Replacements in a nanobody against a PilZ domain-containing protein

The target is a PilZ domain-containing protein from unclassified Candidatus Omnitrophota, possibly just one domain of it: MRTPKRILDRRRSVRIEENLPFRIGHEDYETEARTLNISSHGALCVVDRDIPLMTQLKIGLSIPSGTPPRQKEHTIRLKGVVVRKEEDGVTGKFYIAVYFSNISPKDLKTLQDYVEHRPQP

Our starting nanobody, numbered sequentially along its chain, is: QVQLVESGGGLVQAGDSLRLSCAASGRTSGNYLMGWFRQALGKEREFVAVINWSDGSTYYTDSVKGRFTISRDNAKNTVYLQMNSLKPEDTAVYYCARQADRGRMSPDPEELFPYWGQGTQVTVSS

Predicted structure:
Amino acid sequence: MRTPKRILDRRRSVRIEENLPFRIGHEDYETEARTLNISSHGALCVVDRDIPLMTQLKIGLSIPSGTPPRQKEHTIRLKGVVVRKEEDGVTGKFYIAVYFSNISPKDLKTLQDYVEHRPQP
Amino acid sequence: QVQLVESGGGLVQAGDSLRLSCAASGRTSGNYLMGWFRQALGKEREFVAVINWSDGSTYYTDSVKGRFTISRDNAKNTVYLQMNSLKPEDTAVYYCARQADRGRMSPDPEELFPYWGQGTQVTVSS
Repeated sequence: MRTPKRILDRRRSVRIEENLPFRIGHEDYETEARTLNISSHGALCVVDRDIPLMTQLKIGLSIPSGTPPRQKEHTIRLKGVVVRKEEDGVTGKFYIAVYFSNISPKDLKTLQDYVEHRPQP
Repeated sequence: QVQLVESGGGLVQAGDSLRLSCAASGRTSGNYLMGWFRQALGKEREFVAVINWSDGSTYYTDSVKGRFTISRDNAKNTVYLQMNSLKPEDTAVYYCARQADRGRMSPDPEELFPYWGQGTQVTVSS
């Protein structure tokens, strides 16, 4: 009837260290960020801008698809929300955890396949 | 440890309203997000609404804006989800979730929200 929360959550929570280009937009600005890690549910990113908690972002994420030599990039557009933020007092940069709050089923499957089949370091 | 208990689910007709409650036990102070996810049969769990416990600010997924309202009662350590104008596509198990005060900087909801309830079923018939 009920599965243990830990087991179910772990199966759905594959996280990889990946430094992907991560374009984000909000209202009148657009900027680039870099992921530090990513899963099918969200990403930890570094940005140069102080983005408030609860901000909804438009996100463009390009991921590789296929295998060499026929590897292509697949662009996923989605929305995310900033759910944690930490300022690095030394560098002045910001770490944001972004939950992917709106993604098409097709793009979600693409992202899941990418994350689940990517070798871990 | 924090335990979350949802209530208020049920079977209703399209257009009806329901109010979900999520009572948290254990530690009650801090600066955290608390809110609701839902999972329809055969689909991935999805974000619905969240409230910032410290300042009361809210965020909603697009499909529920204007119909759902999240609120909190700090004295009871309880969050509510008022669901109006329910549609069949709102049918799902609704889960309450809460962050820890100091949590991992992680993209994973299970890491971002370490505390989850058992879920309450909402079924909307046409």

Every structure and effect here comes from comparing computed models of the complex, and none is measured.

1. We begin with Glu110→Val in the binder's CDR3, where the glutamate grazes target Arg12. With this replacement in place, the binder is predicted to bind about as well as the starting design, which stays our baseline. Valine brushes target Arg11 and Arg12, and binder Phe47 loses its backbone hydrogen bond to target Tyr99. Binder Glu111 forms a salt bridge with Arg12, perhaps covering for the missing charge.

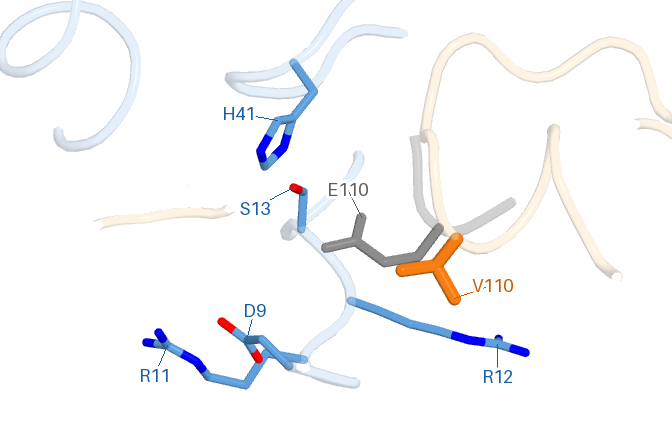
Glu110→Val near target Arg11, Arg12 and Ser13, with the old side chain gray, the new one orange and target residues blue. Throughout, dashed lines are the polar contacts of just the one model drawn; a bond that most other predictions lack is treated as absent in the text.

2. Next door is Pro109→Val, whose proline rests against target His41 and Tyr99. This replacement is predicted to be roughly neutral. Valine keeps Tyr99 but lets go of His41, and the binder's Phe47 backbone bond again disappears. A small nonpolar side chain seems sufficient here.

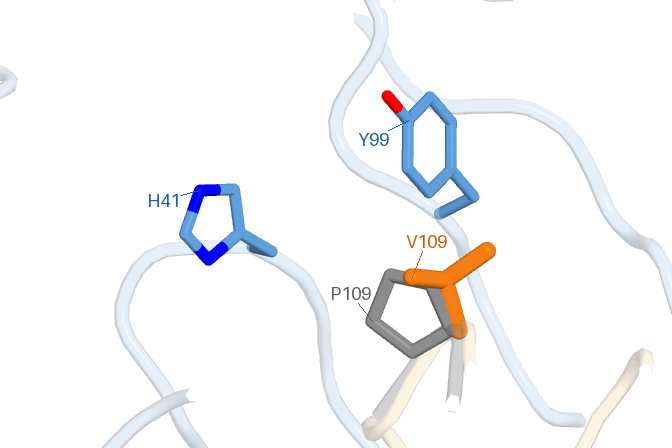
Pro109→Val with target His41 and Tyr99.

3. Now take Arg102→Lys in CDR3, where the arginine only skims target Arg84. Against the baseline, this mutant shows essentially no change in computed affinity. Lysine keeps both the positive charge and the faint contact, so the target probably sees little difference.

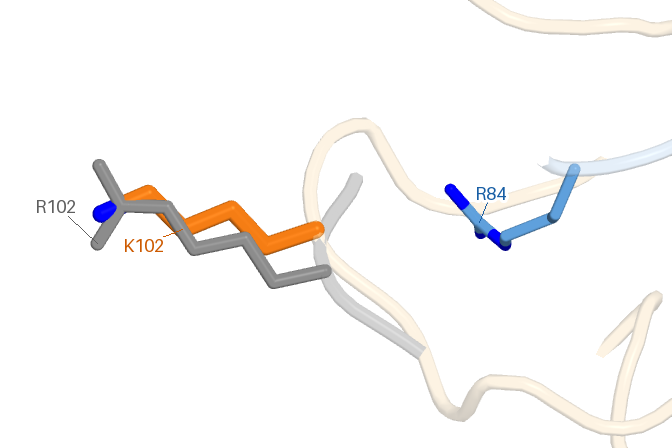
Arg102→Lys beside target Arg84.

4. Pro107→His replaces a CDR3 proline that sits against target Arg15, Gly42 and Ala43. The mutant's predicted affinity is lower than the baseline's, so we keep proline. No reliable binding pose emerges, which leaves us without new contacts to inspect. The polar imidazole may be a poor match for this spot, but that is a guess.

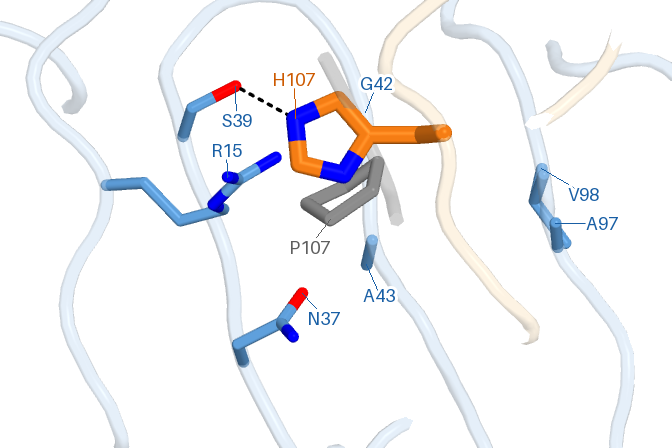
Pro107→His among target Arg15, Asn37, Gly42 and Ala43.

5. Over in CDR1, Leu33→Asp replaces a leucine lying against target Met54 and Val83. With aspartate in place, the binder is expected to bind worse, and leucine stays. Here too the pose is uncertain. The likely trouble is that a carboxylate would give up water to face greasy side chains that offer nothing to balance its charge.

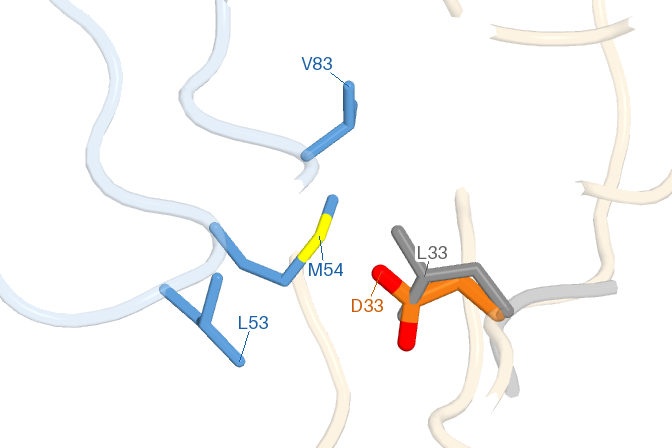
Leu33→Asp with target Leu53, Met54 and Val83.

6. Arg102→His returns to the binder arginine that skims target Arg84. The prediction is that this makes no real difference to binding. Histidine touches Arg84 just as lightly. With lysine also tolerated, neither length nor a full positive charge appears important at this position.

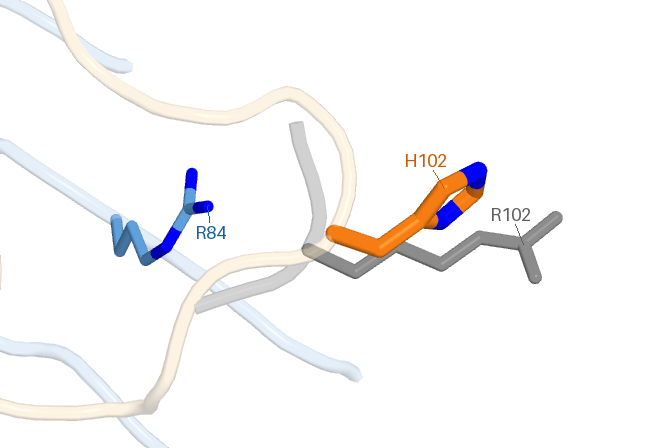
Arg102→His beside target Arg84.

7. In CDR2 we have Thr58→Glu, where the threonine has only a glancing contact with target Met54. This mutant shows a predicted loss of affinity, and we leave it behind. Glutamate finds no stable partner, and the binder shifts. Its Phe47 gains target Met54 and its Phe113 gains Val83, but its Phe47 and Tyr59 lose hydrogen bonds to target Tyr99 and Ser101, and its Pro107 leaves Gly42. Threonine may matter mainly for holding CDR2 in shape.

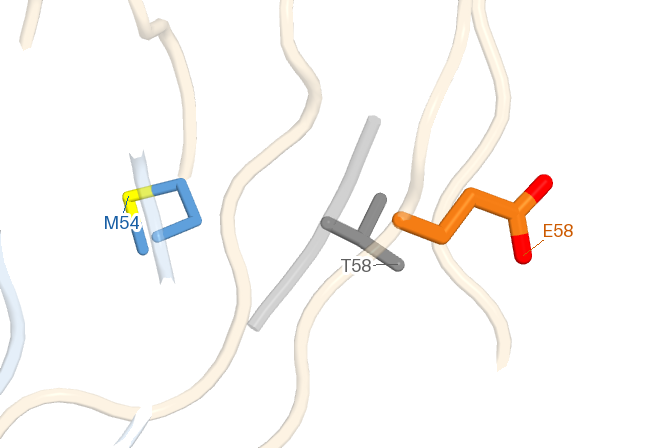
Thr58→Glu near target Met54.

8. Back in CDR3, Asp101→Ser replaces an aspartate at the fringe of target Arg84. Modelled affinity comes out about level with the baseline. The new residue hydrogen-bonds to Arg84 through its backbone, but with no clear benefit, and the aspartate's charge seems dispensable.

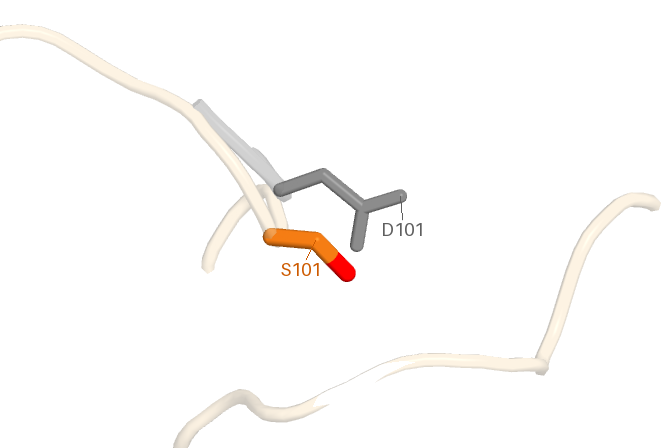
Asp101→Ser, with no target residue close enough to be drawn.

9. Pro107→Tyr revisits the binder proline against target Arg15, Gly42 and Ala43. With tyrosine there, the binder is predicted to bind much as before, so the baseline stands. Tyrosine keeps those neighbors, reaches target Asn37, Ile38 and Leu44, and hydrogen-bonds to Arg15 and Asn37. Bulk alone therefore cannot explain the histidine result. Perhaps tyrosine's added contacts only repay the loss of proline's rigidity.

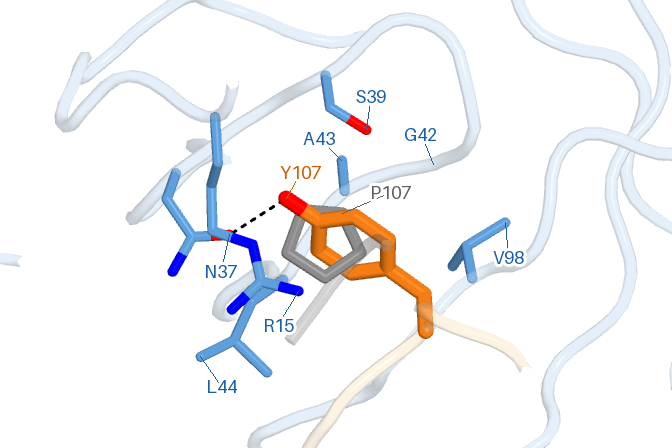
Pro107→Tyr among target Arg15, Asn37, Gly42, Ala43 and Leu44.

10. Asp108→Pro replaces a CDR3 aspartate that lightly touches target Ser13, Arg15, Ser39 and His41. Its computed effect on binding is about neutral. The pose moves, and the proline meets target Leu44. Binder Phe47 and Leu112 gain packing on target Ser101 and Tyr99, respectively, while the binder loses backbone bonds to Tyr99 and Arg84, along with its Pro107 contact to Arg15. These changes seem to cancel.

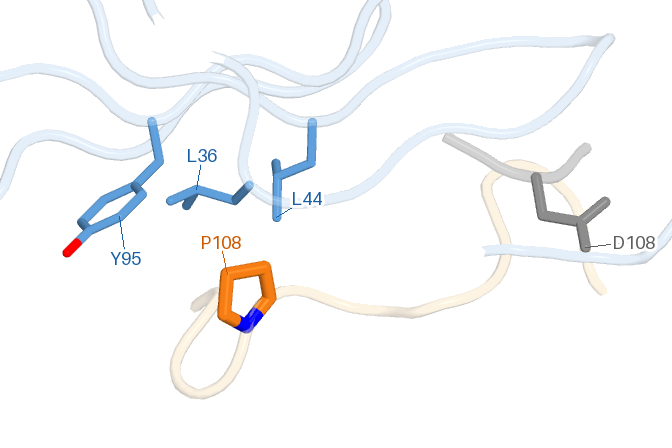
Asp108→Pro with target Leu36, Leu44 and Tyr95, the old binder laid onto the new pose.

11. With Asp101→Gln, we return to the binder aspartate that grazes target Arg84. We see no appreciable change in predicted affinity. Glutamine is equally marginal, and binder Phe47 loses its backbone bond to target Tyr99. As with serine, the charge is apparently not missed.

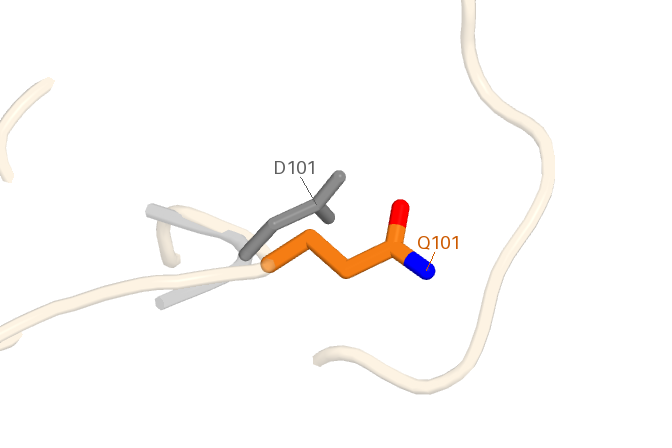
Asp101→Gln, with no target residue near enough to be shown.

12. Arg104→Thr shortens another CDR3 side chain that only brushes target Arg84. The mutant's expected affinity is about the same, so the starting design is still our baseline. Threonine keeps the faint contact, suggesting that this position contributes little directly.

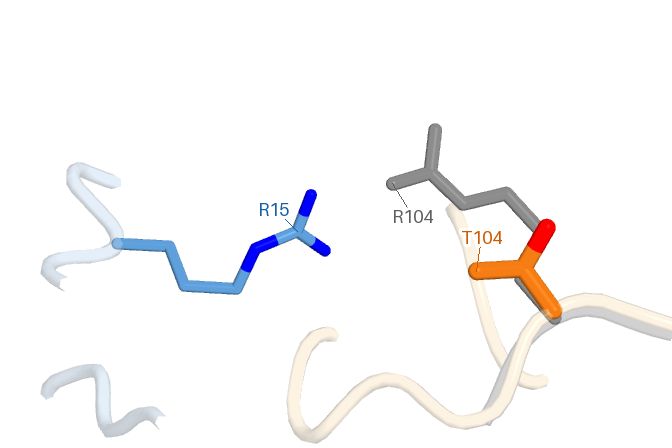
Arg104→Thr near target Arg15.

13. Now consider Tyr59→Val in CDR2, where tyrosine packs against target Gln56, Val81 and Ser101 and hydrogen-bonds to Gln56 and Ser101. With valine in place, the binder is predicted to bind better, and this becomes our baseline. Valine gives up those hydrogen bonds but packs against target Met54, Gln56 and Val81. Binder Asn52 also reaches Met54, and binder Phe47 settles against Ser101. A compact side chain probably lets these strands fit more snugly against the binder. That seems to outweigh losing the binder's Phe47 backbone bond and its Met105 contact with target Lys85, and bringing binder Lys65 near the like-charged target Lys79.

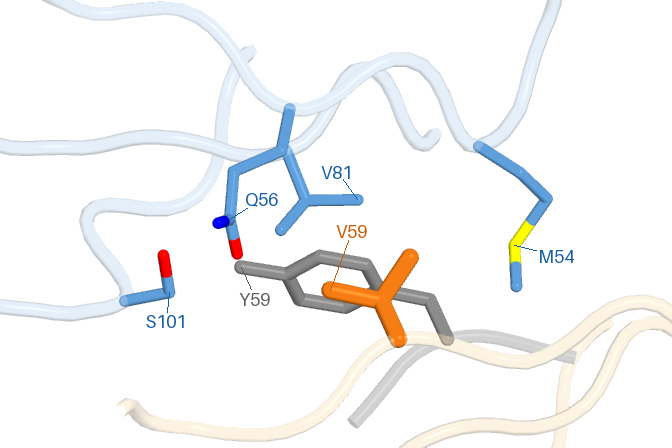
Tyr59→Val with target Met54, Gln56, Val81 and Ser101.

14. On that baseline, Thr58→Ile replaces the adjacent binder threonine, still just grazing target Met54. This is predicted to be strongly detrimental, so threonine stays. Isoleucine grazes Met54 too, and binder Lys65 moves away from target Lys79, so the contacts do not explain the drop. Since charged and nonpolar replacements both fare badly, threonine's small size or hydroxyl may support the binder's own structure.

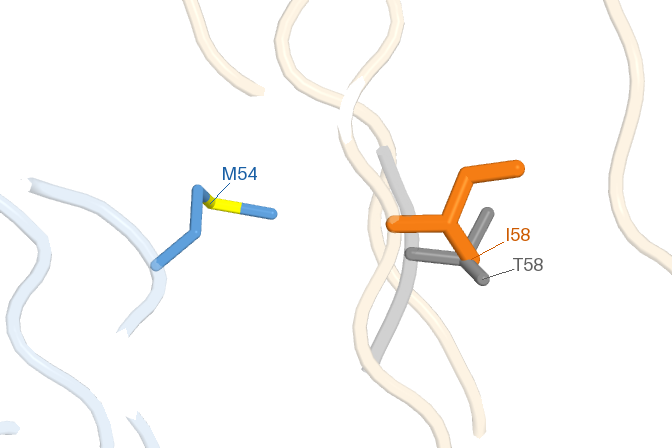
Thr58→Ile near target Met54.

15. Leu112→Ser replaces a CDR3 leucine that leans on target Val83 and Arg84. This mutant shows a gain in predicted affinity, and we carry it forward with Val59. Serine only skims target Val83, Arg84 and Ala97. Elsewhere, binder Glu44 reaches Gln112 in a target helix, and binder Met105 regains Lys85. Binder Pro107 trades packing on target Arg15 and Asn37 for a backbone bond to Asn37, while binder Ser106 loses a hydrogen bond to Arg15. Leucine's particular shape may have kept the loop from settling well.

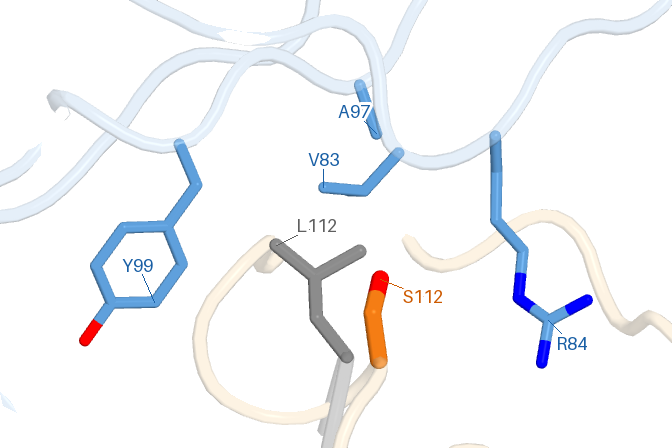
Leu112→Ser with target Val83, Arg84, Ala97 and Tyr99.

16. Phe113→Tyr adds a hydroxyl to a CDR3 ring that rests on target Val83. The mutant's computed affinity is much lower than the baseline's, and we keep phenylalanine. Tyrosine hardly reaches Val83, and the pose shifts. Binder Pro107 now packs against target Arg15, Gly42 and Ala43 but loses its bond to Asn37. In the binder's framework, Phe47 leaves target Val81, and Thr61 loses a hydrogen bond to target Asn102. This nonpolar spot probably has no room or partner for the hydroxyl.

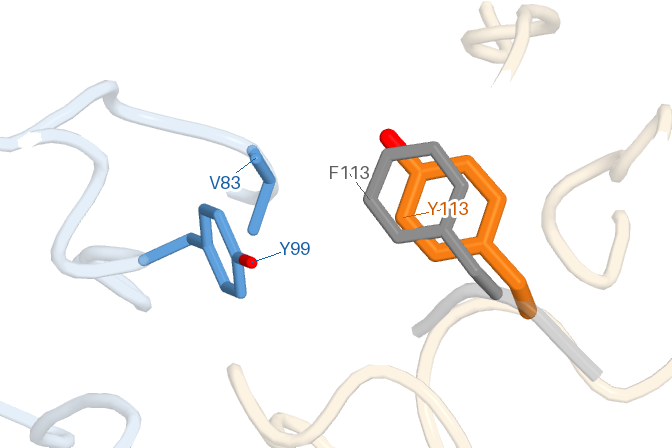
Phe113→Tyr with target Val83 and Tyr99.

17. Ser112→Tyr replaces the binder serine that skims target Val83, Arg84 and Ala97. With tyrosine in place, the binder is expected to bind better, and we adopt it as the baseline. The ring lies against Val83 and Ala97, and binder Gly103 gains a backbone bond to Arg84. Binder Asp108 loses a salt bridge to target Arg15, and binder Pro109 leaves Ala43. Both serine and tyrosine do better than leucine, so shape or a hydroxyl may matter more than size, with the flat ring adding packing that serine cannot supply.

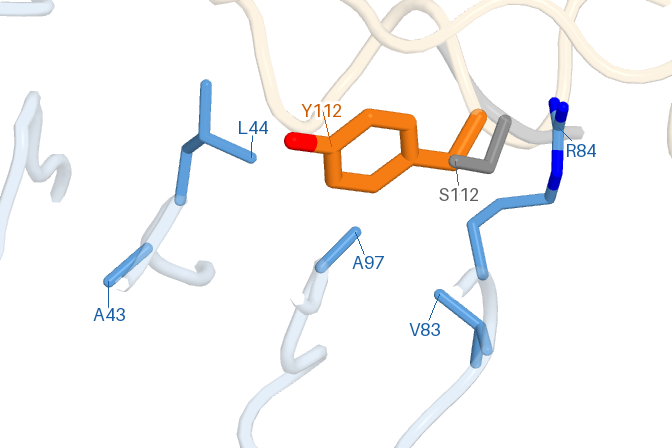
Ser112→Tyr with target Ala43, Leu44, Val83, Arg84 and Ala97.

18. Glu111→Asp shortens a CDR3 side chain that has no consistent contact with the target. It is predicted to leave binding about unchanged, so glutamate stays. Aspartate finds no lasting partner either, which probably explains the result. Binder Asp108 and Pro109 recover their contacts with target Arg15 and Ala43, and binder Gln99 reaches Arg84, without evident benefit.

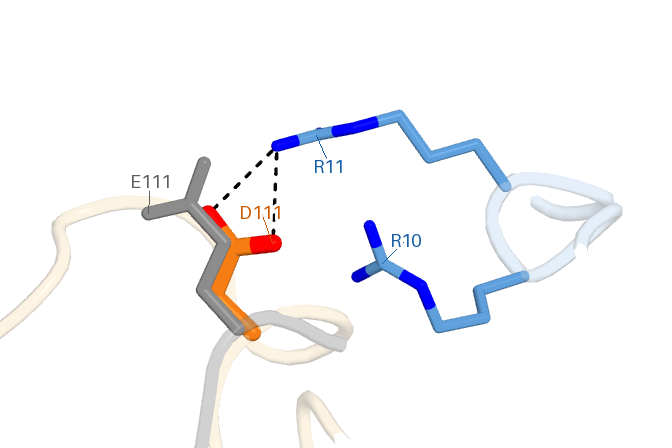
Glu111→Asp near target Arg10 and Arg11.

The best design overall carries Tyr59→Val/Leu112→Tyr. Its modelled interface is confident, and it is predicted to bind far better than the start: QVQLVESGGGLVQAGDSLRLSCAASGRTSGNYLMGWFRQALGKEREFVAVINWSDGSTVYTDSVKGRFTISRDNAKNTVYLQMNSLKPEDTAVYYCARQADRGRMSPDPEEYFPYWGQGTQVTVSS

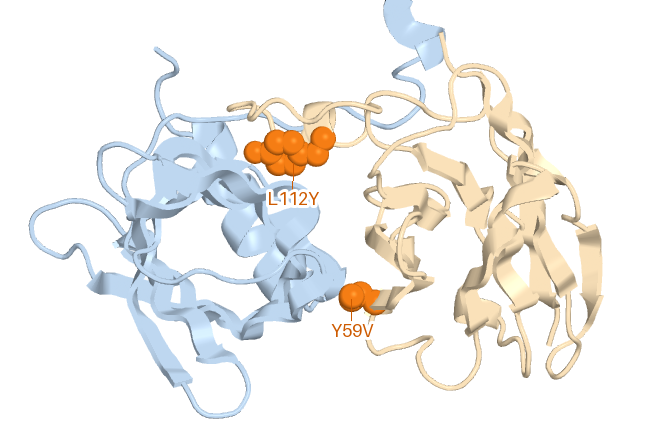
The whole final complex, with the target pale blue, the binder pale orange and the side chains that differ from the start as orange spheres.

So what does this target want? The predictions favor close, largely nonpolar packing across its strands at Met54, Val81, Val83, Ala97 and Tyr99. On the binder, that means hydrophobic Leu33, compact Val59, aromatic Tyr112 and an unsubstituted phenyl ring at 113. Binder Phe37, Phe47 and Val50 extend that surface, and Met105 lies among target Leu44, Tyr95 and Ile96. Polar contacts add to it, with binder Asp62 pairing with target Lys79, Thr61 bonding to target Asn102 and Glu44 to target Gln112. None of these supporting positions is varied here, so their roles rest on the modelled structure alone.

The predictions favor keeping binder Thr58, despite its slight contact, and avoiding aspartate at 33, histidine at 107 and tyrosine at 113. Binder positions 101, 102, 104 and 108 to 111 tolerate the replacements tried but gain nothing clear from them. Extra hydrogen bonds alone do not reliably improve predicted binding, and the gains come from reshaping the side chains that face the target's hydrophobic strands.